# Side-chain swaps in a nanobody against a DUF309 protein

The target was a bacterial DUF309 domain-containing protein.

Target sequence: MLPDPWVERAWEIHRQLECLPVGTILKATVWLEERHRKAPHWKTAVAIALHYLVLAIREEGQAHADMIEEYLFRAVRWREAAILRLNEICPPTVRQGSGISCGH

Starting nanobody, numbered sequentially along the chain: QVQLQESGGGLVQTGGSLRLSCKASGRISSLFSMAWSRQAPGKQREFVASIIIAFSFAYYSGSVKGRFTVSRDNAKETVYLQMNDLKPEDSAVYYCAAKKPTNVLRPPGEFDYWGRGTQVTVSS

This is the structural model for those sequences.
Amino acid sequence: MLPDPWVERAWEIHRQLECLPVGTILKATVWLEERHRKAPHWKTAVAIALHYLVLAIREEGQAHADMIEEYLFRAVRWREAAILRLNEICPPTVRQGSGISCGH
Amino acid sequence: QVQLQESGGGLVQTGGSLRLSCKASGRISSLFSMAWSRQAPGKQREFVASIIIAFSFAYYSGSVKGRFTVSRDNAKETVYLQMNDLKPEDSAVYYCAAKKPTNVLRPPGEFDYWGRGTQVTVSS
């Protein structure tokens, strides 16, 4: 099974943040959600999805199975939101057919 | 209305390996997760492993971590449980289960669909 690119990126981030407590990562995630609510943007939605994947990685284990599912559900929702936001400003037909790169 | 069918159970010696299969009657891409649980006689059913479909993200109970691996085959709408280094305490009926995206917020361990189970017996 090939690794999921979002999960691969989340492992990279997890290693970069390994010294931080889970609570600090969660606070950052909440802050990003607030930013996105005020100014929706696909890059913010990507960051939120990746933070939830990092949280799921950190909670891996029997005692935290319910938290893993919760975090992964939120990661799925924010990935969907990121794709939706990206398509609003850079539709797939523009990305594929023109050779013009969208700046965001 | 997804039907789940387990297969691959049997008798194996301690230290041996088995691979269980769970075939779904519909597209597994429409599910949030698929999971394996097991139940030994006289004991409560316990969680073994799960895979979150959207990310192919698998996680395991402490008792099987490092020995068991979940994988999937999208073309066959099937999830596998590879069981290595089997021990007598792994003997149980193994059930496949699945959860719809709409039911994620329900209590953990509540699944929408269950298979009939397949017996795994590990001899000393």

Every structure and binding outcome here was predicted by computation, and none was measured.

## CDR2 and the target's helices

The first candidate combined two swaps in the binder's CDR2, S50->D and Y59->D. S50 only grazed the target's E69, while Y59 lay against target A65, I68 and E69 and hydrogen-bonded to that glutamate. Due to the pair, the predicted interaction was severely undermined, and no reliable binding pose emerged. Losing the tyrosine ring and bringing negative charges near a glutamate could both have contributed. The starting design remained the template, the best design so far and the basis for the next candidate.

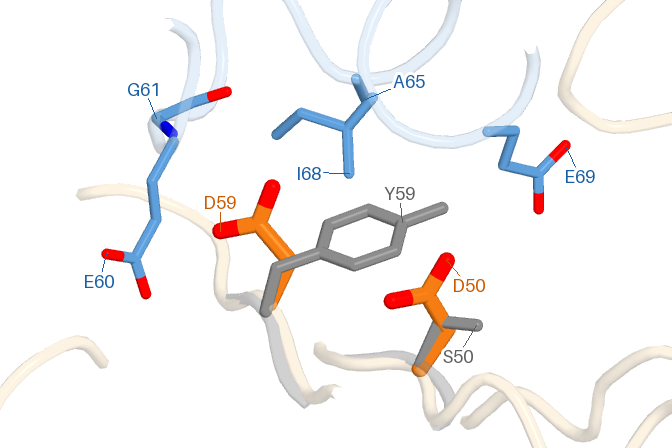
Binder swaps Y59->D and S50->D overlaid on the earlier pose, with old side chains in gray, new ones in orange, and target E60, G61, A65, I68 and E69 in blue. Only one of the repeated predictions is pictured each time, with dashes for its possible hydrogen bonds; the text follows the consensus of the predictions, so the two can differ.

Y59->S, on its own, replaced the ring that rested on target A65, I68 and E69 with a short, uncharged side chain. This probably impaired binding badly relative to the template. The nanobody could not be placed with confidence. Serine retains a hydroxyl, so the position seemed to need tyrosine's reach and broad packing surface.

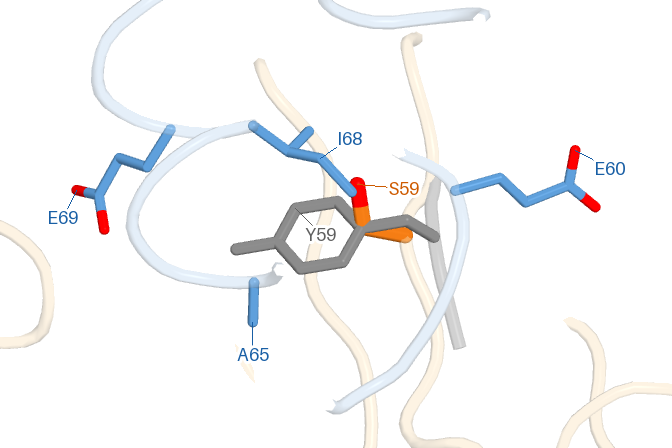
Binder swap Y59->S beside target E60, A65, I68 and E69.

Next came I52->L in CDR2 with P108->D in CDR3. The isoleucine had touched target L72, and the proline had rested on target D66. The pair was predicted to be strongly affinity-reducing. Leucine still met target L72, but the aspartate found no steady partner. Binder A54 lost target V76, and binder Y59 traded target A65 for E60. Repulsion between the new aspartate and target D66 was a plausible cause, though the altered branching at position 52 may also have mattered.

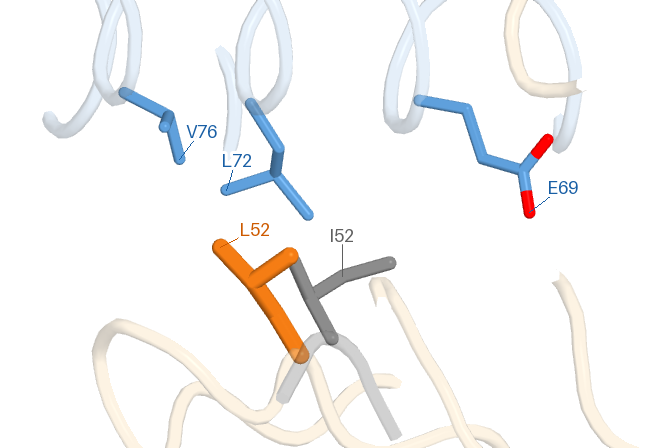
Binder swap I52->L near target E69, L72 and V76.

F55->Y added a hydroxyl to a CDR2 ring nestled among target W6, V7, L53, A75, V76 and R79. With it in place, predicted binding was stronger than for the template. Tyrosine kept all those neighbours and formed a hydrogen bond to the backbone of target A75, while binder F32 gained contact with target V76. The likely benefit was a polar anchor added without sacrificing the ring's fit in a mostly hydrophobic pocket. This candidate became the template.

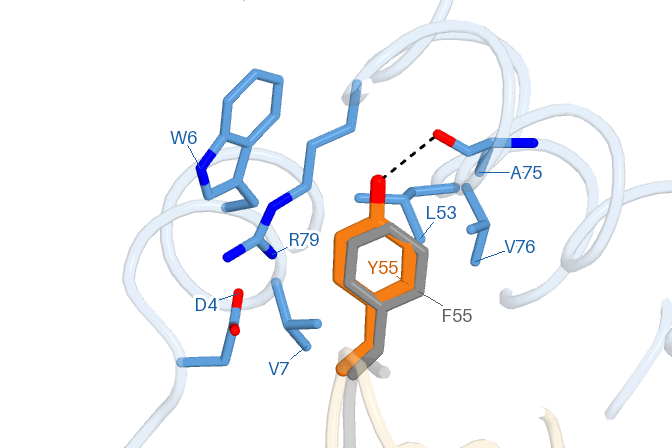
Binder swap F55->Y among target D4, W6, V7, L53, A75, V76 and R79.

F57->P and Y59->A changed the neighbouring CDR2 aromatics together. F57 had covered target V7, A56, I57 and L72, and in this template Y59 touched target A65, I68, E69 and L72. Against the target, the variant was predicted to perform far worse than the template. It had no dependable pose. Removing both rings presumably stripped away much of the packing surface, and proline may also have distorted the backbone.

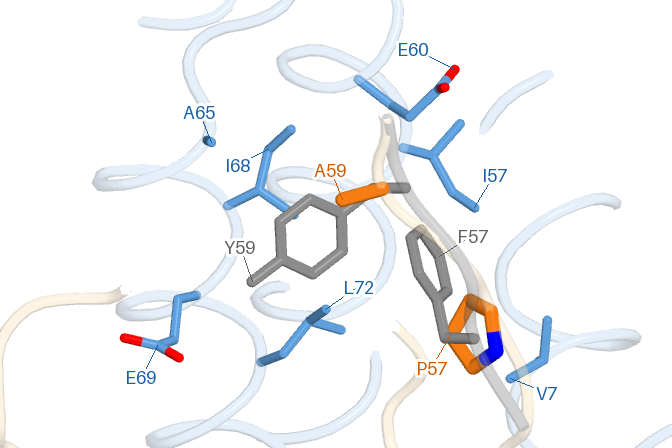
Binder swaps F57->P and Y59->A overlaid on the earlier pose, with target V7, I57, E60, A65, I68, E69 and L72.

## CDR3 and the pocket around binder position 55

Two CDR3 swaps followed, K99->P and L105->P. The lysine had formed a salt bridge with target E69, and the leucine had leaned on target F73. Due to these swaps, the modelled interaction was reinforced, and both entered the template.

P99 made no lasting contact, but P105 reached target E70 as well as F73. Binder Y59 exchanged its packing against target A65 and E69 for a hydrogen bond to E69, and the backbone of binder T102 hydrogen-bonded to target R77. Proline restricts backbone motion, so a better-shaped loop may have outweighed the lost salt bridge, though neither swap could be credited alone.

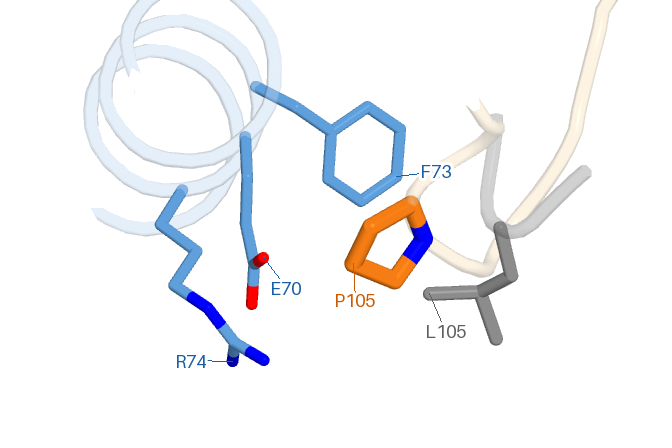
Binder swap L105->P beside target E70, F73 and R74.

Y55->D was paired with T102->S. Y55 had filled the pocket around target W6, V7 and L53 and bonded to the backbone of target A75, while T102 held target R77 through its own backbone. The pair probably impaired binding severely. No convincing pose was found. Serine can make the same backbone bond as threonine, so suspicion fell mainly on putting a short, charged aspartate where a large ring had been.

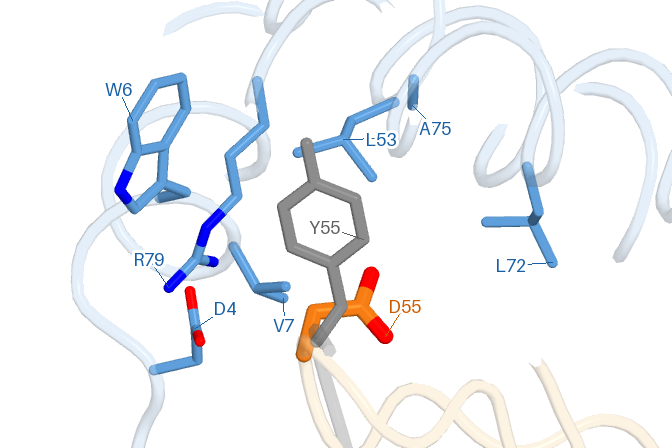
Binder swap Y55->D overlaid on the earlier pose, with target D4, W6, V7, L53, L72, A75 and R79.

P99->K and P108->A replaced two CDR3 prolines. P99 had no stable partner, and P108 by now only brushed target D66. The prediction for this pair was affinity-enhancing, and it became the template.

The restored lysine recovered its salt bridge with target E69. A108 settled against target A65, D66 and E69 and made a backbone hydrogen bond to D66. Elsewhere, binder Y59 regained target A65, while the binder's framework residue K65 lost a hydrogen bond to the backbone of target E60. Charge pairing could explain the gain, as could a closer fit from alanine, which is less constrained than proline and has a backbone NH to donate.

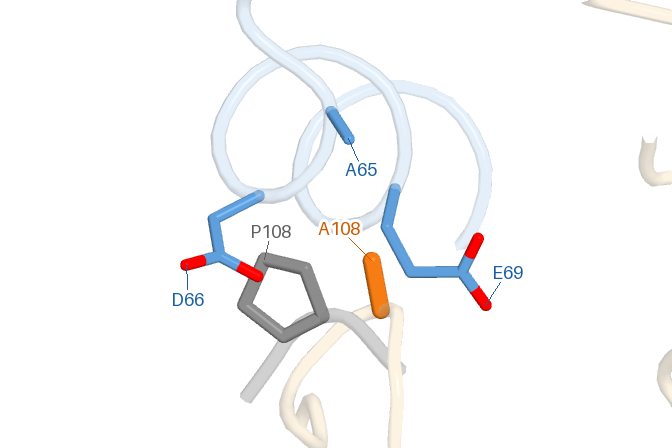
Binder swap P108->A beside target A65, D66 and E69.

N103->P and P105->L moved a proline along CDR3. N103 had lightly touched target F73 and R77, and P105 had sat against target E70 and F73. With both swaps in place, predicted binding was about the same as for the template, which was kept.

P103 made a backbone hydrogen bond to target R77, L105 spread over target E69, E70 and F73, and binder K65 regained its bond to target E60. However, binder Y59 lost its hydrogen bond to target E69, and binder A108 lost both its contact with target A65 and its bond to target D66. The gains and losses may simply have cancelled.

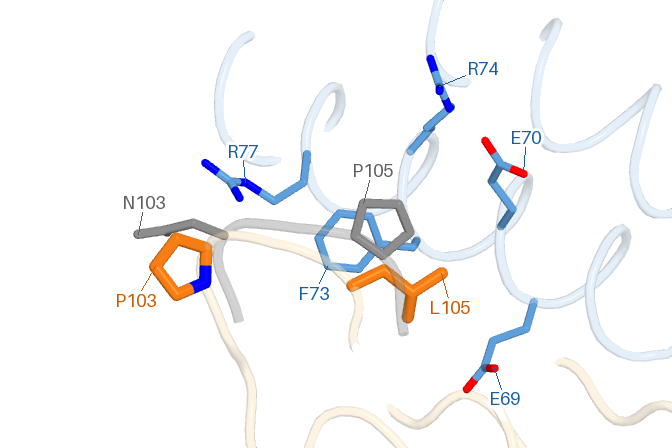
Binder swaps P105->L and N103->P near target E69, E70, F73, R74 and R77.

## Around target L72, F73 and V76

F32->M in CDR1 came with I52->L in CDR2. F32 had lain across target F73 and V76, and I52 against target L72. In the prediction, this variant performed worse than the template. Methionine kept only target F73. Leucine touched target L72 and V76, while binder A54 lost V76, as it had in the earlier candidate carrying I52->L. Both replacements were hydrophobic, which suggested that shape mattered on this patch too.

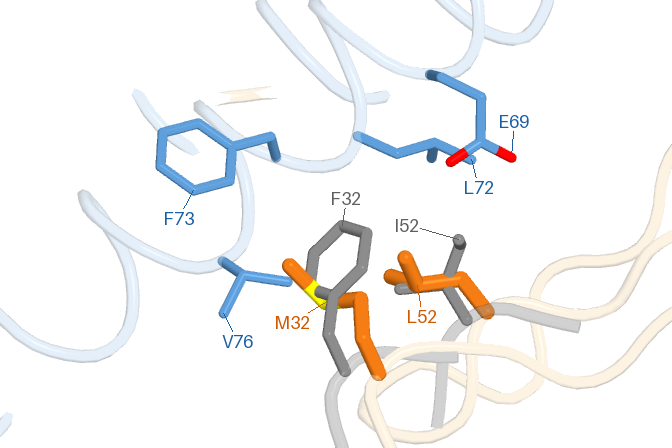
Binder swaps F32->M and I52->L facing target E69, L72, F73 and V76.

Y55->G, a single swap, removed the side chain that contacted target W6, V7, L53, A75, V76 and R79. Due to this change, the computed interaction was greatly undermined. Glycine merely skimmed target D4, V7 and R79. The effects spread, with binder Y59 and A108 both losing target A65, and A108 losing its bond to target D66. Binder F57 picked up target L53, and the backbone of binder Y60 bonded to target E60, but these apparently could not make up for a vacated pocket.

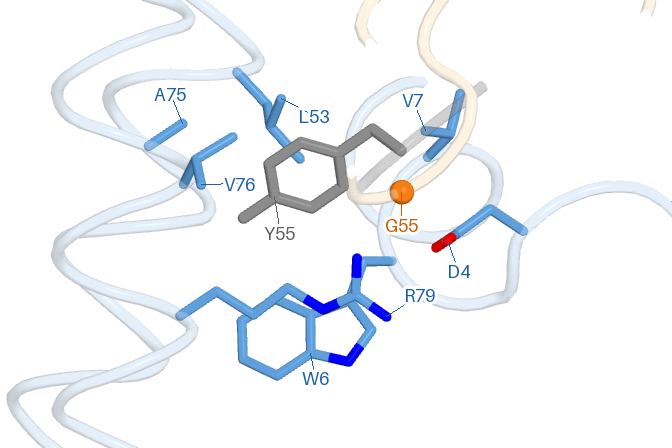
Binder swap Y55->G among target D4, W6, V7, L53, A75, V76 and R79.

Y55->N and K99->R changed that same pocket residue along with the lysine paired to target E69. Together they probably weakened binding by a wide margin. Arginine preserved the salt bridge, but asparagine reached only target D4 and V7, and binder A54 lost its backbone hydrogen bond to target R79. The likelier cause was therefore position 55, where a small polar amide offered little of the ring's surface.

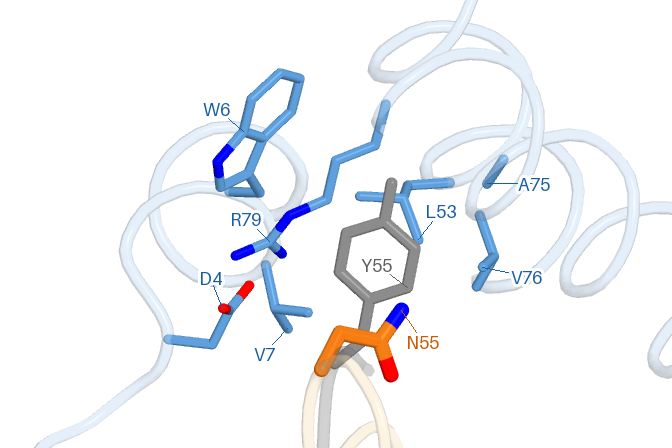
Binder swap Y55->N among target D4, W6, V7, L53, A75, V76 and R79.

I52->F and A108->L enlarged two side chains. I52 had contacted target L72, while A108 touched target A65, D66 and E69 and hydrogen-bonded to D66. The combination was predicted to be affinity-reducing. F52 extended to target V76, and binder F32 and A54 both lost their hold on that valine. L108 retained only target E69. The larger ring may have displaced its neighbours, although the thinner contact at position 108 could also have contributed.

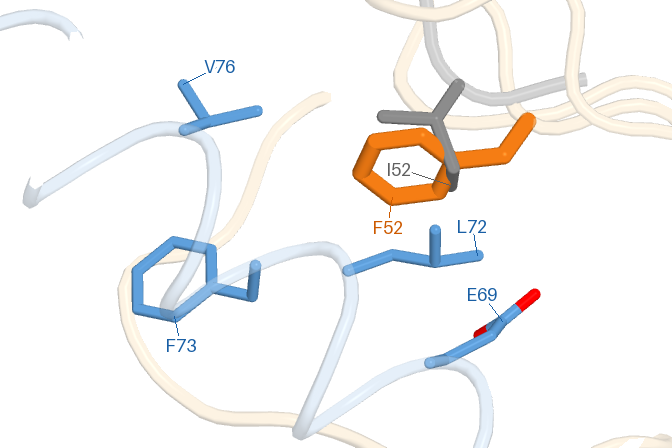
Binder swap I52->F near target E69, L72, F73 and V76.

F32->M was then combined with N103->V. The phenylalanine had rested on target F73 and V76, and the asparagine was only loosely near target F73 and R77. With these swaps in place, modelled binding was weaker than for the template. Both new residues kept the same partners, so the contacts did not explain the drop. Both candidates carrying M32 had fallen behind, hinting that a flexible methionine was a poor substitute for a flat ring, but that swap was never tested alone.

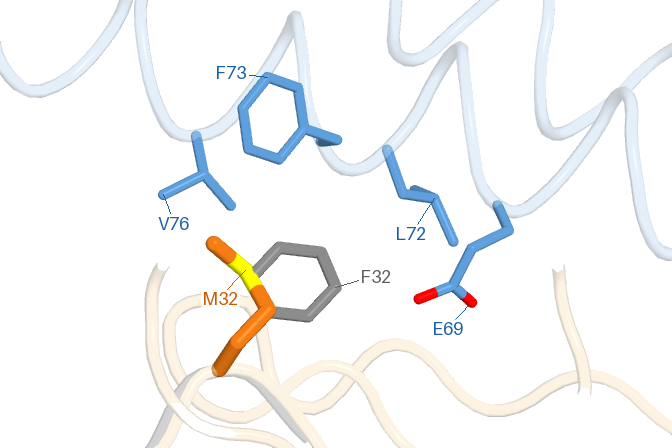
Binder swap F32->M near target E69, L72, F73 and V76.

## The loops flanking target E69 and F73

V104->G and A108->F both lay in CDR3. V104 had just grazed target F73, while A108 sat on target A65, D66 and E69. Against the target, the variant was computed to perform on par with the template and was not carried forward.

G104 stayed at the fringe of target F73. F108 kept alanine's packing partners without the backbone bond to target D66. Binder P105 lost target E70, and binder K65 gained a bond to the backbone of target E60. Position 108 thus seemed able to accept bulk, at least alongside G104, and its hydrogen bond looked dispensable.

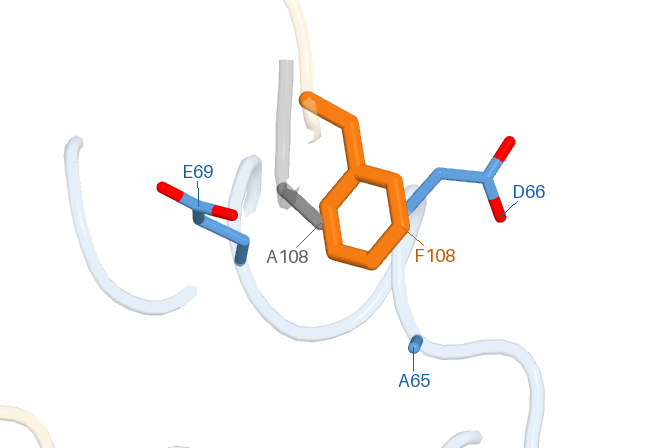
Binder swap A108->F beside target A65, D66 and E69.

F32->Y and I52->H introduced polar groups where F32 had met target F73 and V76 and I52 had met target L72. The pair probably impaired binding heavily. Y32 packed against target E69 and F73 and hydrogen-bonded to E69 and the backbone of F73, while H52 touched target L72 and V76. Binder A54, however, lost both its contact with target V76 and its backbone bond to target R79. Burying polar groups means stripping water from them, and the new bonds may not have repaid that cost or the disturbance to CDR2.

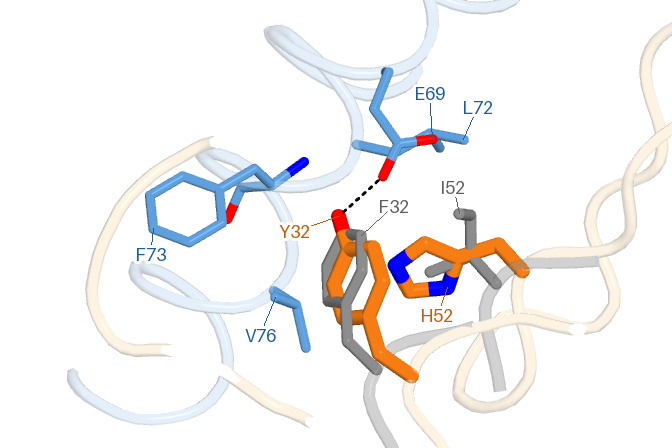
Binder swaps F32->Y and I52->H facing target E69, L72, F73 and V76.

S33->E in CDR1 and I52->R in CDR2 added opposite charges. S33 had made glancing contact with target E69, and I52 had leaned on target L72. The predicted effect was sharply affinity-reducing. No trustworthy pose remained to inspect. A glutamate beside target E69 would be expected to repel it, and a long, charged arginine would suit the hydrophobic surface of target L72 poorly.

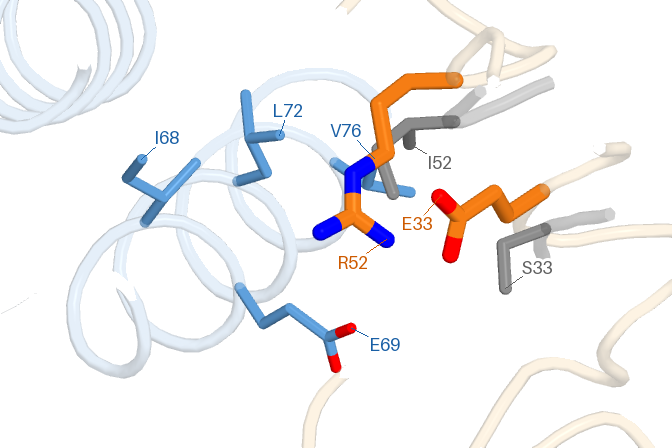
Binder swaps I52->R and S33->E with target I68, E69, L72 and V76.

V104->T exchanged a methyl group for a hydroxyl on a CDR3 residue that scarcely reached target F73. With it in place, predicted binding was about the same as for the template, which stayed unchanged. Threonine made the same faint contact, so the position was probably too peripheral for its polarity to matter.

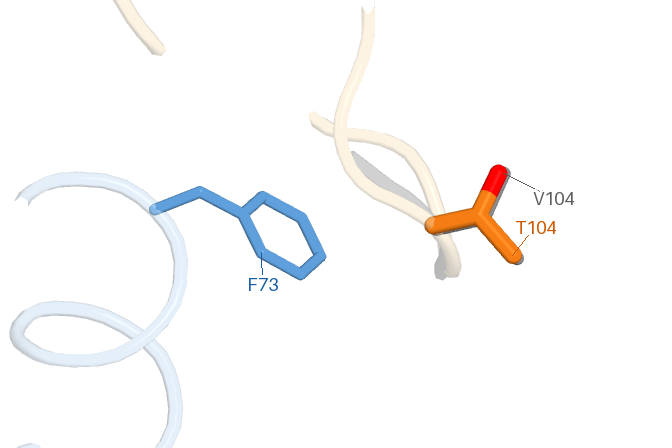
Binder swap V104->T beside target F73.

## The whole interface

The best design overall carried F55->Y, L105->P and P108->A, with position 99 back at its original lysine. It was predicted to bind far better than the starting nanobody, and its interface was modelled with confidence.

Final sequence: QVQLQESGGGLVQTGGSLRLSCKASGRISSLFSMAWSRQAPGKQREFVASIIIAYSFAYYSGSVKGRFTVSRDNAKETVYLQMNDLKPEDSAVYYCAAKKPTNVPRPAGEFDYWGRGTQVTVSS

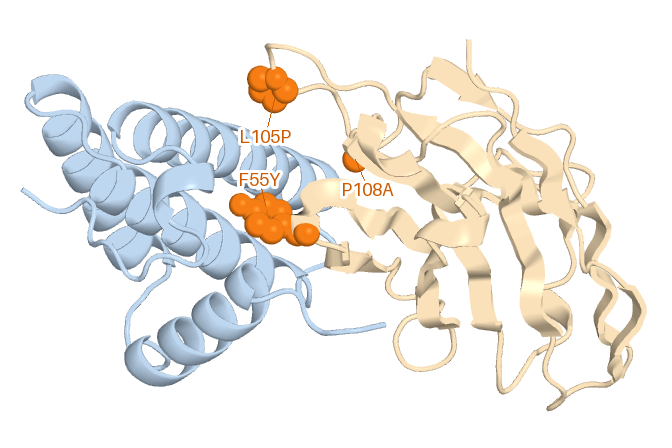
The whole final complex, with the target in pale blue, the binder in pale orange, and side chains that differ from the start as orange spheres.

The predictions favored an aromatic core in the binder's CDR2. Position 55 did best as tyrosine, filling the pocket by target W6, V7 and L53 and bonding to the backbone of target A75. Binder Y59 supplied a ring against target A65, I68 and L72 and a hydrogen bond to target E69. Single swaps supported the importance of both, whereas the well-packed binder F57 was only changed alongside Y59.

Around that core, the predictions favored keeping binder F32 and I52 on the hydrophobic patch of target L72, F73 and V76, with binder A54 free to reach target V76 and R79. Every candidate that altered position 32 or 52 fell behind, though each carried two swaps. In CDR3, the preferred combination was lysine at 99 opposite target E69, proline at 105 on target E70 and F73, and alanine at 108 against target D66. Position 104 was tolerant, and other residues at 105 and 108 held level in certain pairings.

The changes to avoid, by these predictions, were small or charged replacements for the CDR2 rings, reshaped or polar side chains at binder positions 32 and 52, and acidic residues facing the target's D66 and E69.